The target was a response regulatory domain-containing protein from Burkholderiales: MAASSSSSHPDQERPAVPSGVVRAPLNPDTAAAGGLQPLRVLVAEDDRVQQVLLSAHLEACGCLVDIAEDGEEALQAWREHRHRLVITDCRMPRMDGYAFARALRAEPGGTAVRLVGTSADTDDAPLALAAGMERLLQKPVSPGELAALCEAVRRG

The starting design was a 79-residue minibinder with two helices: QRRRSREEKIKELEEFFKEFPELFDELSDQMKELADRAEEDDESSEEAAQRMRHIEAMMPELMALFAKKFEKLIRKLNQ

The site centered on a target helix running from charged Asp47 and Arg48 at one end through a mostly nonpolar stretch of Val49, Gln50, Val52, Leu53 and Ala56. Beside it lay a loop carrying Lys139 and Pro140. The binder's first helix covered the charged end and the valines, while its second lay across Gln50, Leu53, Ala56 and the loop. All structures and outcomes here were computed, not measured.

According to the prediction, F16L/Q50K/M58Q made the binder better at holding the target. On the second helix, Gln50 had only grazed target Ala120 and Asp121, whereas positively charged Lys50 formed a salt bridge with Asp121. Binder Gln58 kept methionine's packing against target Gln50 and Leu53, and position 16 stayed out of contact. The pose shifted, costing binder His54 its hydrogen bond to target Gln50. The new charge pair may have outweighed that loss, and this mutant became the current lead.

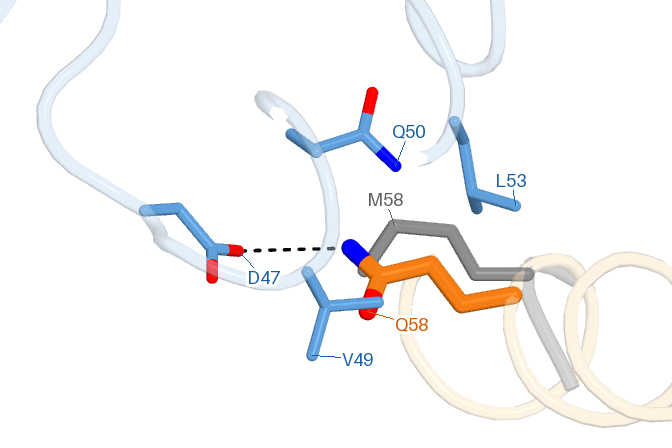
M58Q near target Asp47, Val49, Gln50 and Leu53, with the old side chain in gray, the new one in orange and target residues in blue. The close-ups each come from a single predicted structure, whose polar contacts are dashed; a bond that most other predictions lack is treated as absent in the text.

Once S5T/K69Y/K72M was introduced, the predicted interaction weakened sharply, and the mutant was dropped. No reliable bound pose emerged. Neither Ser5, in a binder loop, nor Lys69 and Lys72, on the second helix, had been in steady contact with the target, so the contacts did not explain the loss.

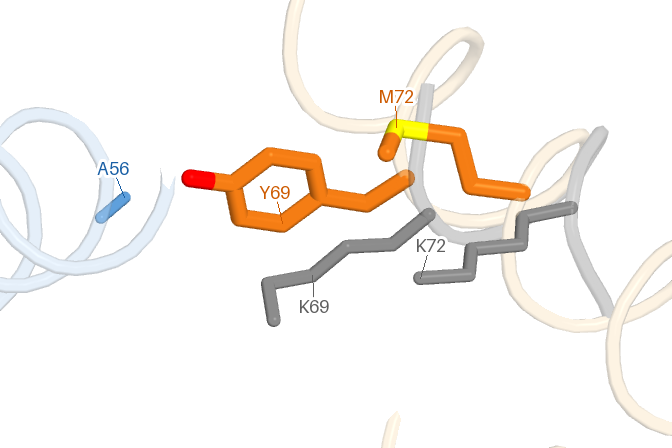
K69Y/K72M overlaid on the earlier pose, near target Ala56.

Swapping in D41G/A57L/E61M gave a stronger predicted binder, which became the current lead. On the second helix, Leu57 rested against target Pro140 as alanine had. Met61 kept glutamate's contact with target Leu53 and also reached Pro140, as did binder Gln58 in the shifted pose. Loop position 41 made no contact. Larger or less polar side chains plausibly suited this greasy patch, though no mutation was tested alone.

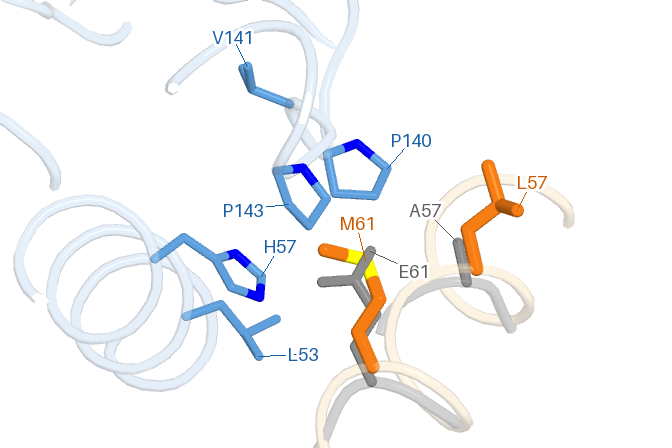
A57L/E61M beside target Leu53, His57 and Pro140.

When M61Q/L65D was introduced into the current lead, predicted binding was greatly weakened, and the mutant was discarded without a dependable pose. Binder Met61 had covered target Leu53 and Pro140, and Leu65 had covered Ala56. Since position 61 had earlier tolerated glutamate, the likelier problem was aspartate at 65, where burying a charge against alanine would be costly.

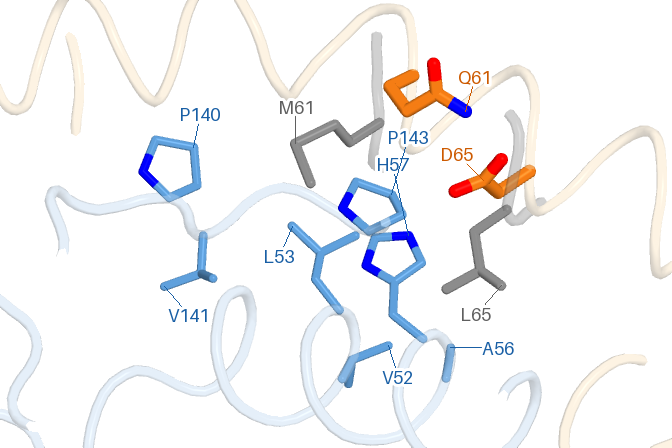
M61Q/L65D overlaid on the earlier pose, with target Leu53, Ala56 and Pro140.

The prediction had I55L/K69Y holding the target better. Where Lys69 had made no steady contact, the broad ring of Tyr69 lay against target loop residues Leu26, Asn27 and Pro28. The binder shifted: its Glu19 and Phe20 met target Leu26, its Lys72 paired with Asp29, and its Leu27 left Val49. Position 55 stayed off the interface. Both mutations were kept, and the result suggested that the earlier failure involving K69Y came from its companion mutations or the older background.

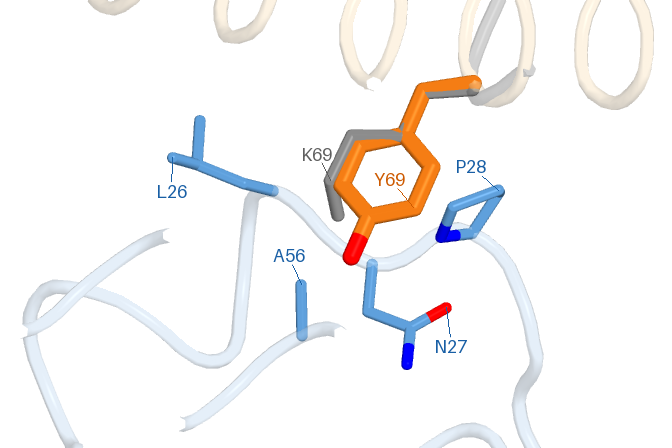
K69Y with target Leu26, Asn27, Pro28 and Ala56.

With R4Y/H54F/M61F in place, the modelled interaction weakened severely, leaving no trustworthy pose, and the current lead stood. Binder Arg4 had only brushed target Thr30, but His54 had leaned on Lys139, and Met61 on Leu53 and Pro140. Rigid phenylalanine rings may have fitted poorly where a smaller polar ring and a flexible chain had sat.

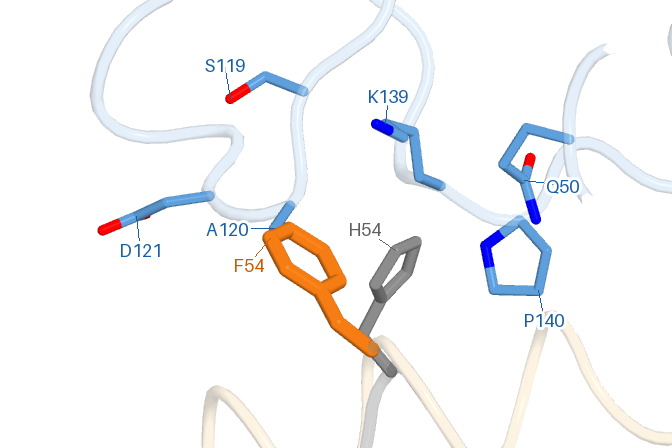
H54F overlaid on the earlier pose, near target Gln50, Asp121, Lys139 and Pro140.

Swapping in L65V alone produced a stronger predicted binder and a new current lead. Valine sat against target Ala56, as leucine had, but the pose moved. Binder Phe20 gained contact with target Val52, and Leu62 with Leu53. Meanwhile, binder Gln58 stopped packing against target Gln50, and Tyr69 and Leu73 left Pro28. A shorter side chain that was still nonpolar probably let the binder settle better along the target helix.

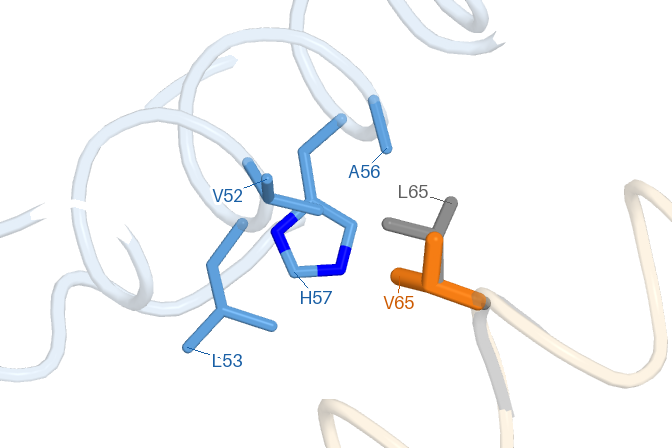
L65V facing target Val52, Leu53, Ala56 and His57.

When E12A was introduced, predicted binding was essentially unchanged. Neither glutamate nor alanine at this first-helix position touched the target steadily. Farther away, binder Tyr69, Lys72 and Leu73 picked up contact with target Pro28, to no evident benefit. The mutation was not kept.

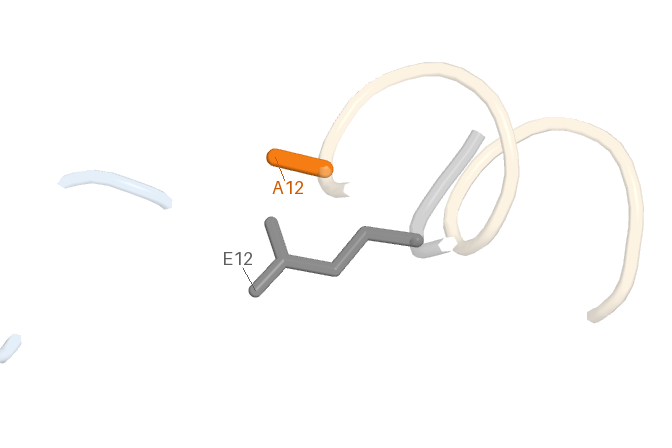
E12A, with no target residue close enough to draw.

According to the prediction, F20I made the binder worse at holding the target. Phe20 had reached from the first helix to target Val52, while isoleucine found no steady partner. The pose shifted, bringing binder Leu62 onto target Val49 but also placing binder Glu47 near the similarly charged target Asp121. The ring's longer reach seemed to matter, and Phe20 stayed.

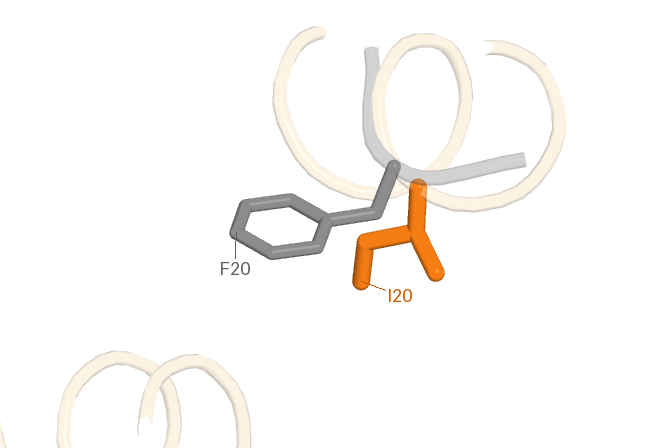
F20I, with the old binder overlaid on the new pose and no target residue close enough to draw.

Once E19S/V65T/R75S went in, the computed interaction became much weaker, and the mutant was set aside. Binder Glu19 had only skimmed target Arg48, Ser19 made no steady contact, and position 75 remained off the interface. Thr65 still touched target Ala56, but the binder moved and its Phe20 lost Val52. Threonine is shaped like valine, so its hydroxyl may have been unwelcome on this nonpolar patch, although the serines could also have contributed.

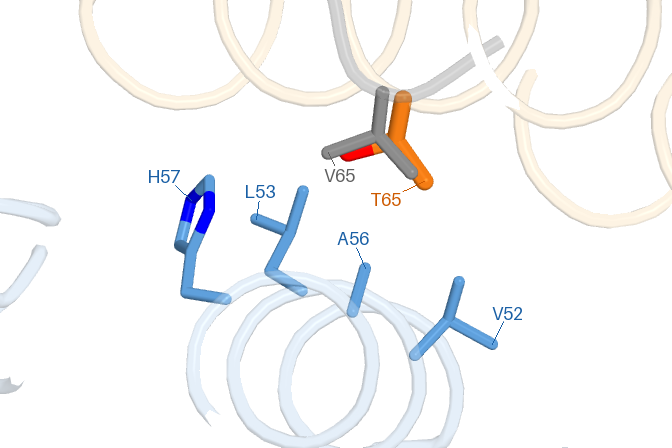
V65T beside target Val52, Leu53, Ala56 and His57.

Swapping in E26R/H54F/Q58E left a far weaker predicted binder that could not be placed with confidence, so nothing carried forward. Binder Glu26 had lain against target Arg48 and near Asp47, so arginine may have traded one repulsion for another. Binder His54 had touched target Gln138, while Gln58 had hydrogen-bonded to Gln50 and nestled against Leu53 and Pro140. Extra bulk at 54 and a partly buried charge at 58 were also plausible causes.

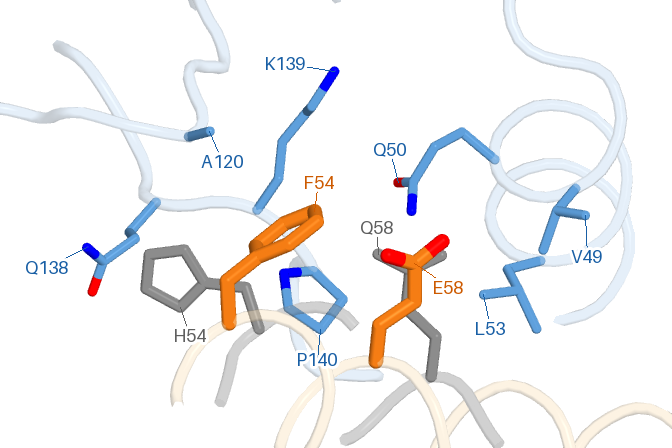
H54F/Q58E overlaid on the earlier pose, with target Gln50, Leu53, Gln138 and Pro140.

Adding E15D/D42A/K72A to the current lead left predicted binding about the same. On the first helix, Asp15 gained contact with target Gly20. Binder Ala72 lost lysine's glancing touch on target Asn27, and loop position 42 made no contact either way. These peripheral changes apparently mattered little or cancelled out, and none was retained.

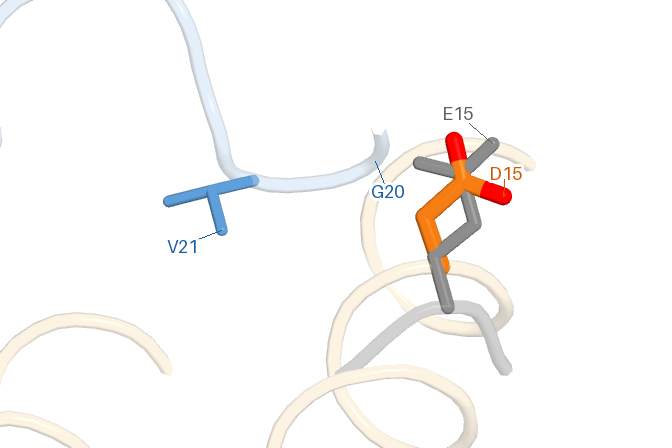
E15D next to target Gly20 and Val21.

By the prediction, E15P/H54Y/Q58E made the binder much worse at holding the target, and it was rejected. In a shifted pose, binder Tyr54 took over Gln58's hydrogen bond to target Gln50 and packed against Gln50, Leu53 and Pro140. Binder Glu58 kept Leu53 and hydrogen-bonded to target His57, while Met61 lost Pro140. The tyrosine may have displaced a better arrangement, and Pro15, though out of contact, could have distorted the first helix.

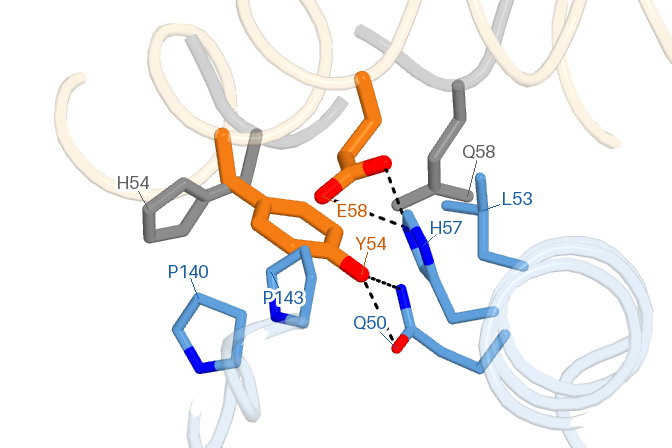
H54Y/Q58E among target Gln50, Leu53, His57 and Pro140.

Once L57F/Q58Y was introduced, the predicted interaction fell off steeply, with no convincing pose, and the current lead was unchanged. Both original side chains had rested on target Pro140, and Gln58 had also touched Leu53 and hydrogen-bonded to Gln50. Neighboring aromatic rings were perhaps too bulky for that space.

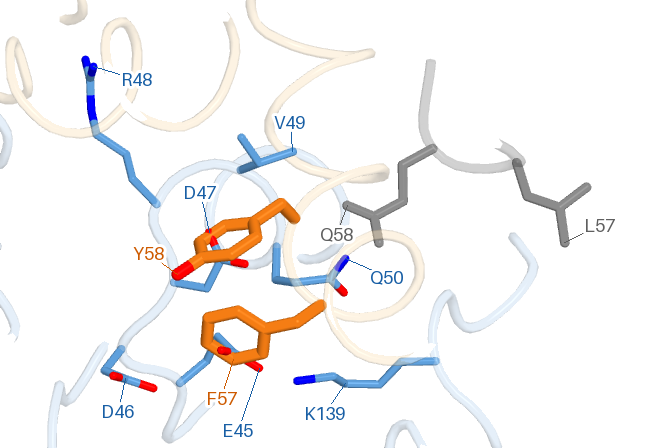
L57F/Q58Y overlaid on the earlier pose, near target Asp47, Val49, Gln50 and Lys139.

With V65E/Y69L swapped in, the binder was expected to be far weaker. It had no reliable pose and was dropped. Binder Val65 had covered target Ala56, while Tyr69 by now lay against Val21 and Ala56 and hydrogen-bonded to Glu59. Glutamate probably brought the same buried-charge problem as aspartate at 65, and leucine had no hydroxyl to offer Glu59.

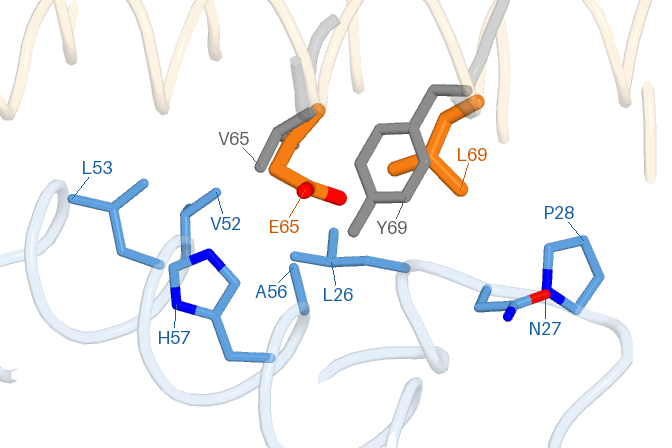
V65E/Y69L with target Leu26, Val52, Leu53 and Ala56.

When F20Y/E22F/L62V was introduced into the current lead, modelled binding was heavily weakened, the pose became uncertain, and the mutant went no further. Binder Phe20 had packed against target Val52, Glu22 had formed a salt bridge with Arg48, and Leu62 had touched Leu53. The added hydroxyl, the lost charge or the shortened side chain could each have done harm.

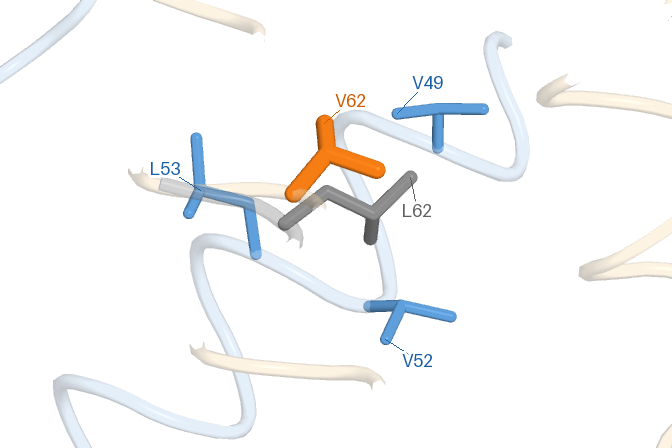
L62V near target Val49, Val52 and Leu53.

According to the prediction, Q30R/H54S/K76D made the binder better at holding the target. On the first helix, Gln30 had scarcely reached target Asp47, but the longer, positive Arg30 formed a salt bridge with it. Small, polar Ser54 exchanged histidine's packing on target Gln138 for a hydrogen bond to the Lys139 backbone. Binder Leu27 regained target Val49, and position 76 stayed out of contact. Either new polar link may have helped, and all three mutations were kept.

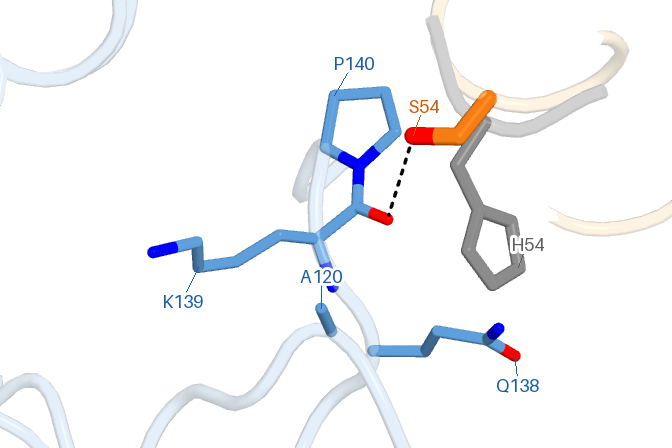
H54S beside target Ala120, Gln138, Lys139 and Pro140.

That mutant was the best design overall, predicted to bind far better than the start. It carried F16L/Q30R/D41G/Q50K/H54S/I55L/A57L/M58Q/E61M/L65V/K69Y/K76D.

Its sequence was: QRRRSREEKIKELEELFKEFPELFDELSDRMKELADRAEEGDESSEEAAKRMRSLELQMPMLMAVFAKYFEKLIRDLNQ

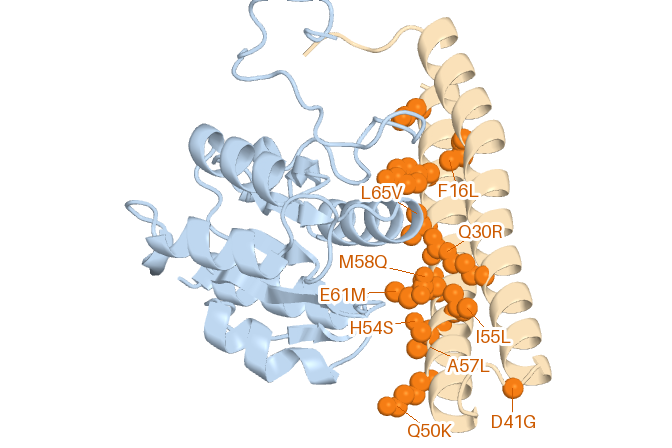
The final complex, with the target in pale blue, the binder in pale orange and side chains that differ from the start as orange spheres.

For this target, the predictions favored a closely fitted nonpolar center. On the binder's first helix, that meant aromatic Phe20 on target Val52, with Leu23 and Leu27 around Val49. On the second, it meant flexible Met61 across target Leu53 and Pro140, Leu62 on Leu53, and compact Val65 against Ala56 and His57. Positions 20 and 65 had the cleanest evidence, since each was mutated alone.

Around that center, the predictions favored matched polar partners: a positive side chain at binder position 30 for target Asp47, a small hydrogen-bonding one at 54 for the Lys139 backbone, and a neutral amide at 58 for Gln50. Tyrosine at 69 suited both the target's Glu59 and the nonpolar surface of Val22, Leu26 and Ala56. The changes to avoid, mostly inferred from combined mutations, were polar or charged residues at binder position 65, glutamate at 58, large aromatic rings at 54, 57, 58 or 61, and loss of the ring at 20.